# Designing a minibinder for a DUF1836 protein

The target is a DUF1836 domain-containing protein from Eubacteriales. Its site spans helices and loops, mixing hydrophobic and charged side chains.

Target sequence: MNELMDLKERMEHERPAQWHELPDIALYMDQIIAYMPRQLIRFDDREALTSAMVNNYIKDGLVPRAAGKRYGPIHLGYLTAVCALKKVLSVRDIGILLRAAEERNKTPEELYQYFCGALDQALSDTAAAIDADAGREDLARMALDLALRSYADQLACARILDILQPSGEEHPKKAKK

Starting binder, a helical design of 71 residues: MSEAERRRARVHEYLEVLLEAKGKTIDDLKAEWRESEDGDLDAFMEEILDELLVDEEYREEFKAVMEEILQ

A model of the two together, with the target as the first chain:
Amino acid sequence: MNELMDLKERMEHERPAQWHELPDIALYMDQIIAYMPRQLIRFDDREALTSAMVNNYIKDGLVPRAAGKRYGPIHLGYLTAVCALKKVLSVRDIGILLRAAEERNKTPEELYQYFCGALDQALSDTAAAIDADAGREDLARMALDLALRSYADQLACARILDILQPSGEEHPKKAKK
Amino acid sequence: MSEAERRRARVHEYLEVLLEAKGKTIDDLKAEWRESEDGDLDAFMEEILDELLVDEEYREEFKAVMEEILQ
Repeated sequence: MNELMDLKERMEHERPAQWHELPDIALYMDQIIAYMPRQLIRFDDREALTSAMVNNYIKDGLVPRAAGKRYGPIHLGYLTAVCALKKVLSVRDIGILLRAAEERNKTPEELYQYFCGALDQALSDTAAAIDADAGREDLARMALDLALRSYADQLACARILDILQPSGEEHPKKAKK
Repeated sequence: MSEAERRRARVHEYLEVLLEAKGKTIDDLKAEWRESEDGDLDAFMEEILDELLVDEEYREEFKAVMEEILQ
């Protein structure tokens, strides 16, 4: 089907900007909001990023605070990762991952490069599993298969995150600047 | 493609983003220049970059791209 071919092609080719391609011109909030649609594959405008969402991510310690109301590659890198991960992880769980990476002395650039590489592999693997020649009668089975793969991955991910930080533990709110 | 050409393409994209944040397009920018009667391109570009909040250190890169667009 044409719709499956479009889906497969977008998953094969659409990727966030590389680290050195991220805007380095000191953007304001409305400008990063205008930039972010370029970073992740979108099928629905209801997924649009808002300033309220960005401010919440900063308050929750997931994205560093602006420097004089300006944002650069470090902020855009974290924001890209948060926007993707928020679809499958809680704020708490994203925080666990960020703290673990910082405890290992990873720079924002190193984290973003790893994120981009892992995302590329994940999107490529899913695209390879899409049969673009499938008909309408196969769509429900294809969606179920993907949903069950997602369930299995999330089950393992949730257990690993609990090993990293057992439920019921509290950590001081992280200040990112 | 050279490194300079890649940077110029990125700055062109950033100009589009900055305009989009103001609800404008490259075509809107061209129309505004055509409607300007003073003919001072540098002054026009500086006024646009003031509206787009572009910091001083980046202005020459943006002007180079804008000159290509507005020729």

On the target, a loop runs from Leu22 to Tyr28, flanked by helical residues including Glu21, Gln31, Ala34, Tyr35 and Arg38, while another loop supplies Arg70. All structures and binding effects here are computed, not measured. Each variant makes replacements in the baseline, the best binder so far, and is judged against it.

## Variant 1

Problem: Binder Val17, in helix 1, rests against target Ala34, Tyr35 and Arg38. What does isoleucine in place of Val17 do?

Solution: The variant is predicted to bind worse. Ile17 keeps only the Tyr35 contact, binder Glu13 loses its salt bridge to target Arg38, and hydrogen bonds to the target loop rearrange. The extra methyl group may nudge the helix out of position.

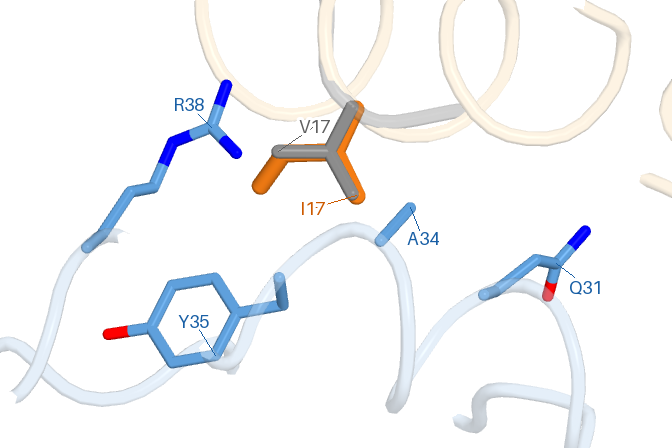
Isoleucine (new, orange) in place of Val17 (old, gray), beside target Gln31, Ala34, Tyr35 and Arg38 (blue). The close-ups each come from a single predicted structure, whose polar contacts are dashed; the description keeps to bonds found in a majority of the models.

## Variant 2

Problem: Binder Arg10 touches target Glu21, Tyr14 hydrogen-bonds to that residue's backbone and covers target Pro23 and Ile25, and Asp55 pairs with target Arg70. What follows from leucine in place of Arg10, glutamine in place of Tyr14 and glutamate in place of Asp55?

Solution: Binding is predicted to weaken. The packing partners and salt bridge persist, and Gln14 bonds to the target Asp24 backbone while binder Tyr58 loses its bond there. Removing the aromatic ring may be costly, though no replacement is isolated.

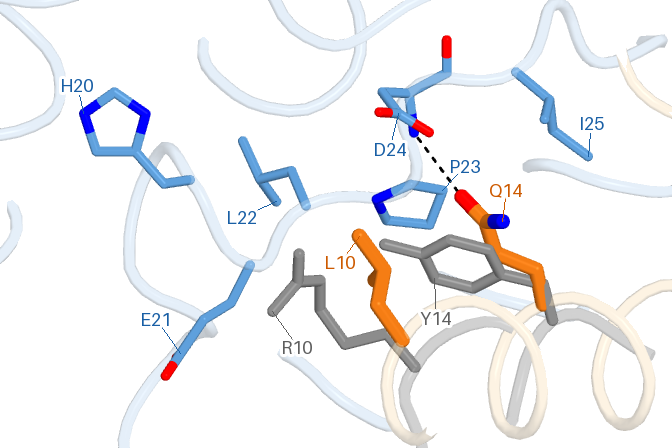
Glutamine in place of Tyr14 and leucine in place of Arg10, along target His20 to Ile25.

## Variant 3

Problem: Binder Glu16 grazes target Arg38, Leu53 lies against target Tyr28, and Phe62 meets target Ile25. What happens with tyrosine in place of Glu16, phenylalanine in place of Leu53 and methionine in place of Phe62?

Solution: The combination is computed to be highly unfavorable. The binder cannot be placed reliably, so contacts offer no explanation.

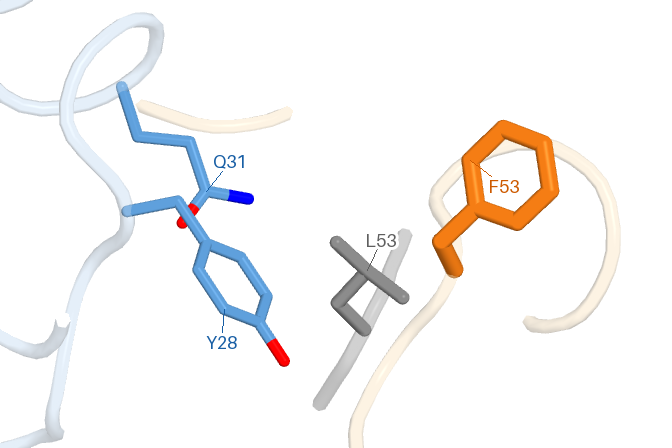
Phenylalanine in place of Leu53, near target Tyr28 and Gln31.

## Variant 4

Problem: Binder Tyr14 and Tyr58 both touch target Ile25 and bond to the backbones of target Glu21 and Asp24, respectively. How do tryptophan in place of Tyr14 and histidine in place of Tyr58, in helix 4, fare?

Solution: This variant is predicted to bind more tightly and becomes the baseline. Both hydrogen bonds disappear, but Trp14 spreads over target Leu22, Pro23 and Ile25, and His58 stays against Ile25. Either the broader ring at 14 or the smaller one at 58 may suit the loop.

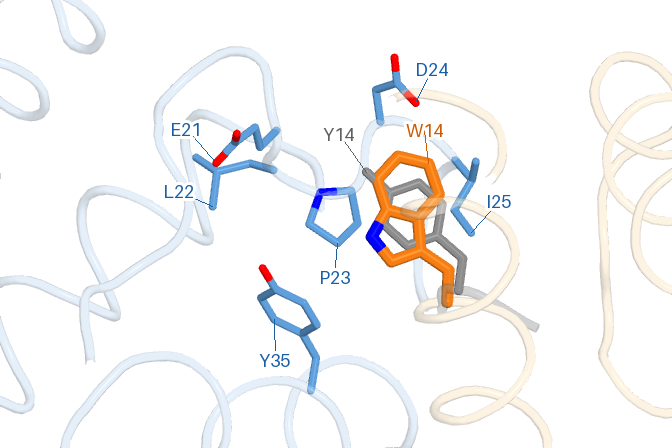
Tryptophan in place of Tyr14, with target Glu21 to Ile25 and Tyr35.

## Variant 5

Problem: In helix 1, binder Arg7 and Glu20 form salt bridges with target Asp24 and Arg38, respectively. What comes of histidine in place of Arg7 and leucine in place of Glu20?

Solution: The modelled interface deteriorates. His7 finds no lasting partner, Leu20 only brushes target Ala34, and binder Trp14 slips off target Leu22. The lost charge pairs are the likely cause.

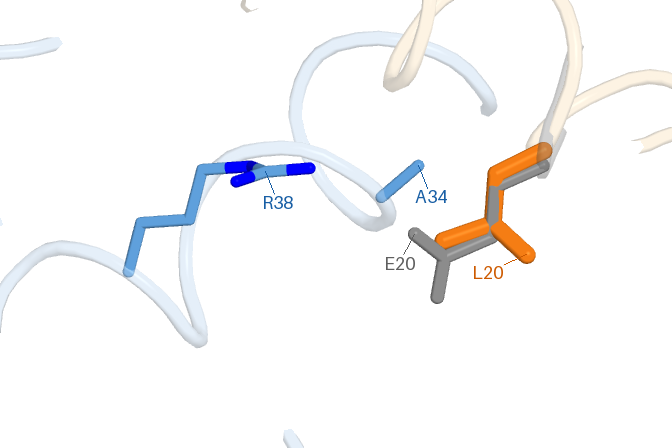
Leucine in place of Glu20, near target Ala34 and Arg38.

## Variant 6

Problem: Binder Ala21 touches target Gln31, the backbone of Leu52 in helix 3 bonds to that glutamine, and Phe62 meets target Ile25. What results from phenylalanine in place of both Ala21 and Leu52, with leucine in place of Phe62?

Solution: The variant is predicted to bind far more weakly. Phe21 reaches target Gln31, Ala34 and Tyr35, and binder Arg7 and Arg10 gain hydrogen bonds, but Leu62 leaves target Ile25 and binder Glu13 leaves target Arg38. Bulk at 21 may shift the binder, and the ring at 62 may be missed.

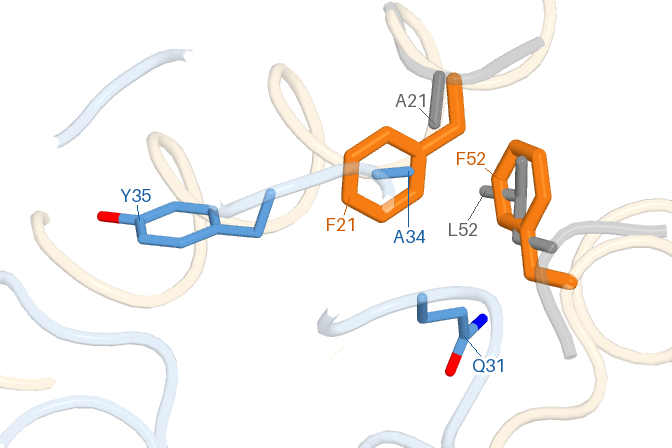
Phenylalanine in place of Ala21 and Leu52, near target Gln31, Ala34 and Tyr35, with the old binder laid onto the new pose.

## Variant 7

Problem: Binder Val17 sits against target Ala34, Tyr35 and Arg38, Leu52 bonds to target Gln31, and Phe62 touches target Ile25. What about isoleucine in place of both Val17 and Leu52, with tryptophan in place of Phe62?

Solution: The modelled interface deteriorates sharply. All three positions keep their partners, yet binder Trp14 trades target Ile25 for Tyr35, binder Glu20 loses its salt bridge, and binder Ala21 leaves target Gln31. The larger side chains may displace their neighbors.

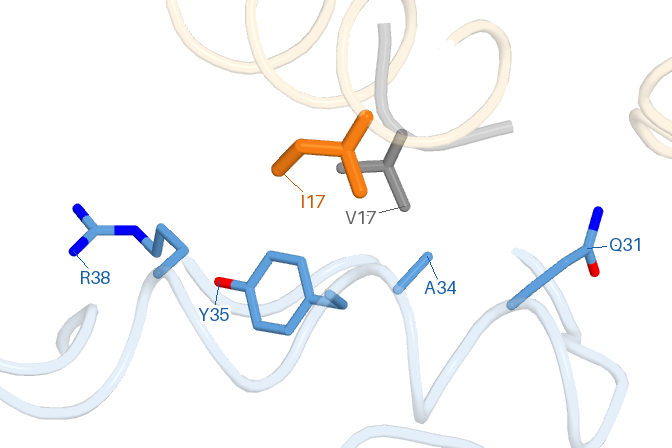
Isoleucine in place of Val17, facing target Gln31, Ala34, Tyr35 and Arg38.

## Variant 8

Problem: Binder Trp14 covers target Leu22, Pro23 and Ile25, while Asp55 pairs with target Arg70. What do glutamine in place of Trp14 and glutamate in place of Asp55 do?

Solution: They are predicted to weaken binding greatly. Gln14 gives up Leu22 and bonds to the target Asp24 backbone, Glu55 keeps the salt bridge, and binder Arg10 gains hydrogen bonds. These polar contacts apparently cannot replace a broad aromatic face.

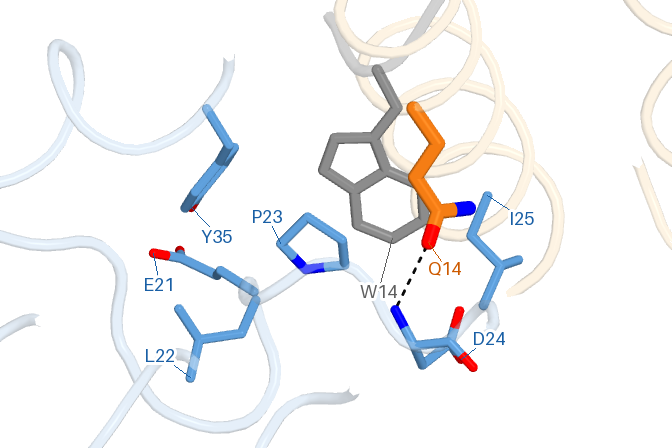
Glutamine in place of Trp14, with target Glu21 to Ile25 and Tyr35.

## Variant 9

Problem: Binder Arg7 and Glu13 pair with target Asp24 and Arg38, and Leu52 bonds to target Gln31. What follows from valine in place of Arg7, aspartate in place of Glu13 and tyrosine in place of Leu52?

Solution: This variant is predicted to bind much worse, and no dependable pose emerges. Removing one charge and shortening the reach of another could disrupt both salt bridges, but no contacts confirm this.

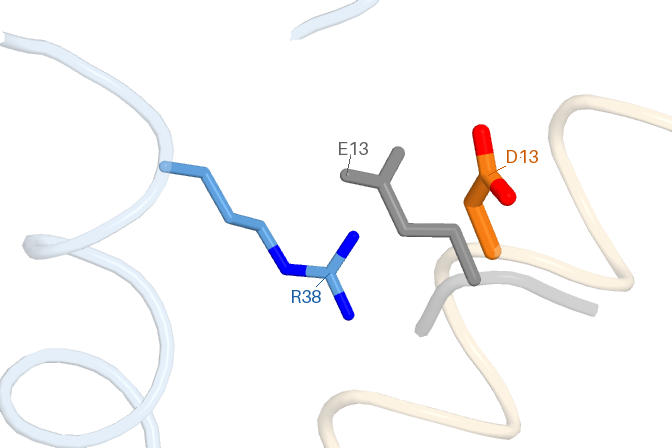
Aspartate in place of Glu13, near target Arg38.

## Variant 10

Problem: Binder Asp55 forms a salt bridge from its loop to target Arg70. What does glutamate in place of Asp55 do alone?

Solution: Predicted binding is about the same, so the baseline stays. The longer acid keeps the bridge, which points to Gln14 as the main liability in variant 8.

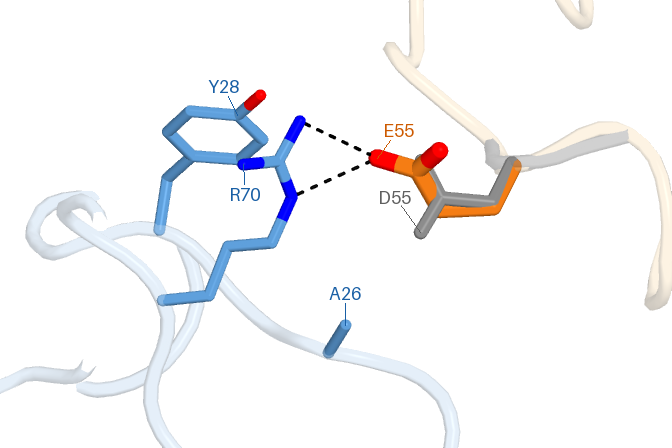
Glutamate in place of Asp55, near target Ala26, Tyr28 and Arg70.

## Variant 11

Problem: Binder Glu13 pairs with target Arg38, Leu52 bonds to target Gln31, and Phe62 touches target Ile25. How do glutamine in place of both Glu13 and Phe62, and phenylalanine in place of Leu52, fare?

Solution: Together they are computed to be very unfavorable. The pose is too uncertain to interpret, though losing a charge and a hydrophobic ring could both contribute.

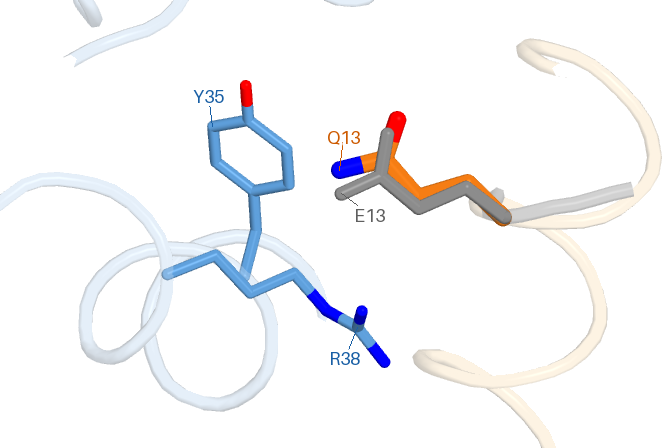
Glutamine in place of Glu13, near target Tyr35 and Arg38, with the variant laid onto the earlier design's pose.

## Variant 12

Problem: Binder Arg10 touches target Glu21, loop residue Leu53 leans on target Tyr28, and Asp55 pairs with target Arg70. What comes of leucine in place of Arg10, glycine in place of Leu53 and glutamate in place of Asp55?

Solution: The modelled interface improves, and all three replacements enter the baseline. Leu10 still touches Glu21, Gly53 exchanges the Tyr28 contact for a backbone hydrogen bond to Arg70, and Glu55 both pairs with and lies against that arginine. Glycine's flexibility may let the loop settle there, although its share is not isolated.

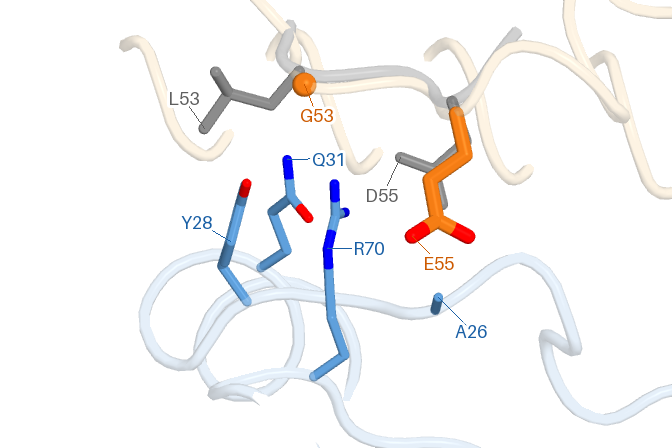
Glutamate in place of Asp55 and glycine in place of Leu53, with target Ala26, Tyr28, Gln31 and Arg70.

## Variant 13

Problem: Binder Trp14 lies across target Leu22, Pro23 and Ile25. What happens with tyrosine in place of Trp14?

Solution: Computed binding hardly changes, and tryptophan stays. Tyr14 covers Pro23 and Ile25 and bonds to the backbones of target Glu21 and Leu22, while binder Leu18 and His58 gain contacts with the target loop. Either ring seems adequate, so His58 may have mattered in variant 4.

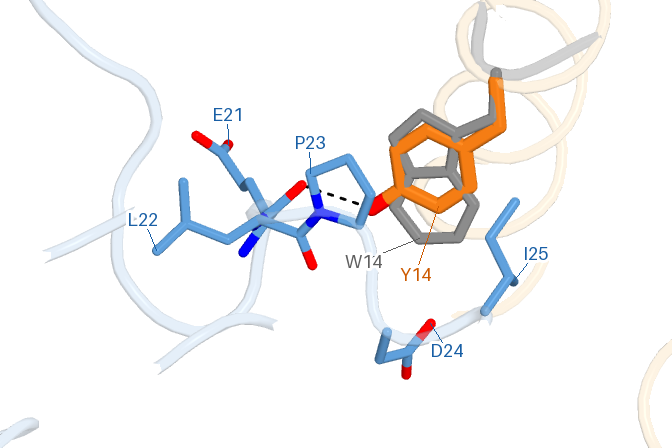
Tyrosine in place of Trp14, along target Glu21 to Ile25.

## Variant 14

Problem: Binder Leu52 bonds to target Gln31 through its backbone. What does phenylalanine in place of Leu52 do alone?

Solution: It is predicted to strengthen binding and joins the baseline. Phe52 keeps the bond, and binder His58 gains one to the target Asp24 backbone. The new ring shows no target contact, so its effect may be indirect. The losses in variants 6 and 11 probably arose from the accompanying replacements, though that baseline differed.

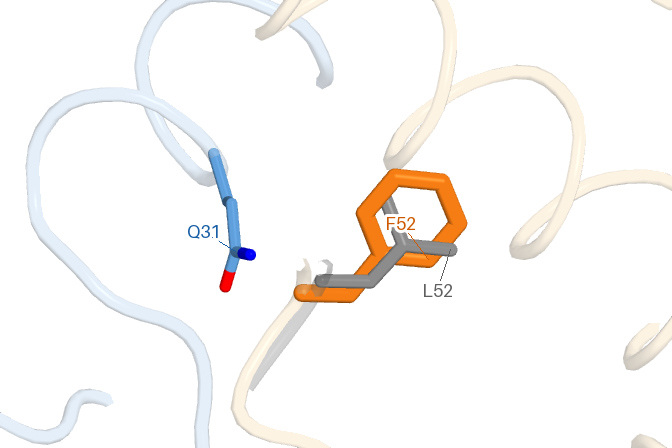
Phenylalanine in place of Leu52, beside target Gln31.

## Variant 15

Problem: With Phe52 present, binder Trp14 still covers target Leu22, Pro23 and Ile25. How does tyrosine in place of Trp14 fare here?

Solution: The variant is predicted to bind about equally well, leaving the baseline unchanged. Tyr14 again bonds to the backbones of target Glu21 and Leu22, perhaps making up for its smaller ring.

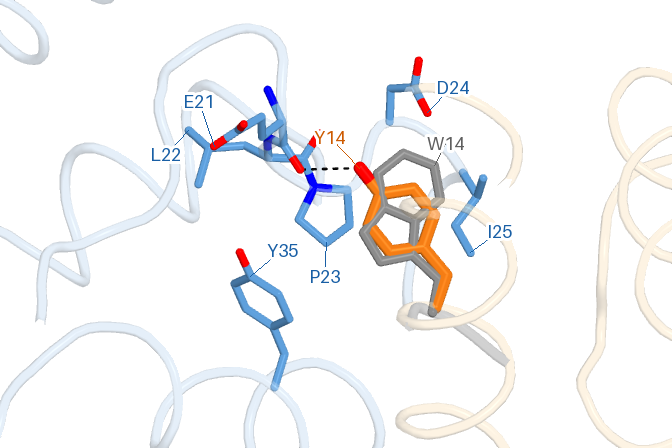
Tyrosine in place of Trp14, with target Glu21 to Ile25 and Tyr35.

## Variant 16

Problem: Binder Leu10, in helix 1, rests on target Glu21. What is the effect of asparagine in place of Leu10?

Solution: The replacement is computed to be roughly neutral and is not kept. Asn10 makes the same contact, suggesting that this position need not be hydrophobic.

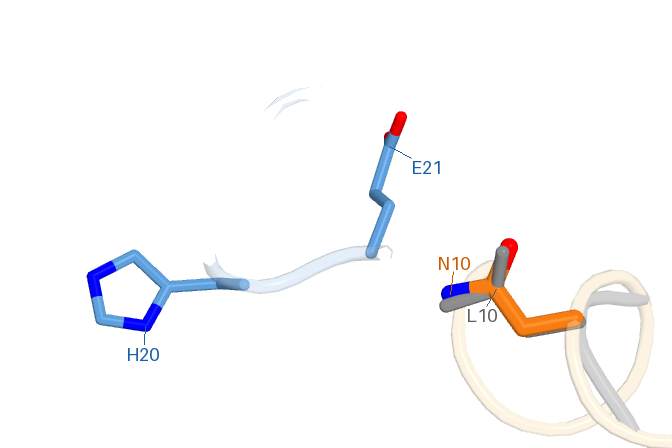
Asparagine in place of Leu10, near target His20 and Glu21.

## Variant 17

Problem: Binder Ala21 touches target Asp30 and Gln31, Gly53 bonds to target Arg70, and His58 bonds to the target Asp24 backbone while touching Ile25. What results from threonine in place of Ala21, glutamate in place of Gly53 and valine in place of His58?

Solution: Much weaker binding is predicted, so the baseline stands. Glu53 keeps the backbone bond and adds packing and a hydrogen bond with target Tyr28, but Thr21 loses Asp30 and Val58 retains only Ile25. Crowding at 21, a stiffer loop or the lost histidine bond could outweigh the gains.

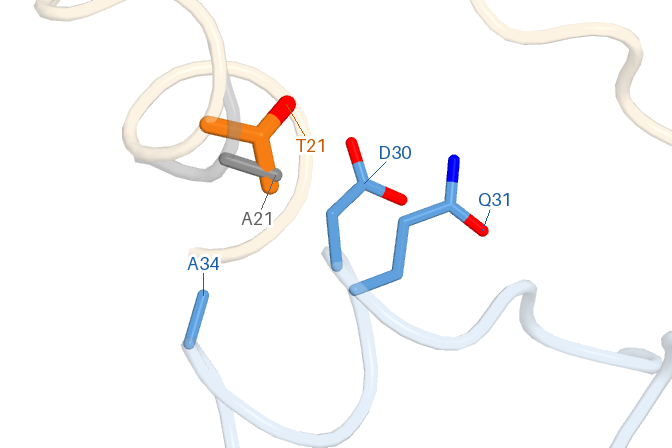
Threonine in place of Ala21, near target Asp30, Gln31 and Ala34.

## What the target wants from a binder

The best design is variant 14, which carries Leu10, Trp14, Phe52, Gly53, Glu55 and His58. It is predicted to bind far better than the start, with a confidently modelled interface.

Final sequence: MSEAERRRALVHEWLEVLLEAKGKTIDDLKAEWRESEDGDLDAFMEEILDEFGVEEEHREEFKAVMEEILQ

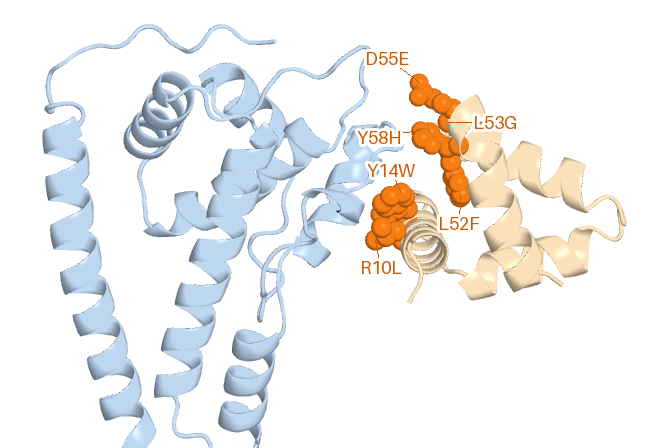
The final complex, with the target pale blue, the binder pale orange and side chains that differ from the start as orange spheres.

The predictions favor rings against the target loop around Ile25: tryptophan or tyrosine at binder position 14, histidine at 58 and phenylalanine at 62. They also favor complementary charges, with binder Arg7 facing target Asp24, Glu13 and Glu20 facing target Arg38, and an acid at 55 facing target Arg70. Compact Val17 and Ala21 suit the target helix, while Phe52 and Gly53 offer backbone hydrogen bonds to target Gln31 and Arg70. Binder position 10 accepts leucine or asparagine.

The predictions argue against glutamine at 14, added bulk at 17 or 21, replacing Phe62 and removing salt bridges, although most of this evidence comes from combined replacements. New contacts are not expected to help reliably when established ones are lost.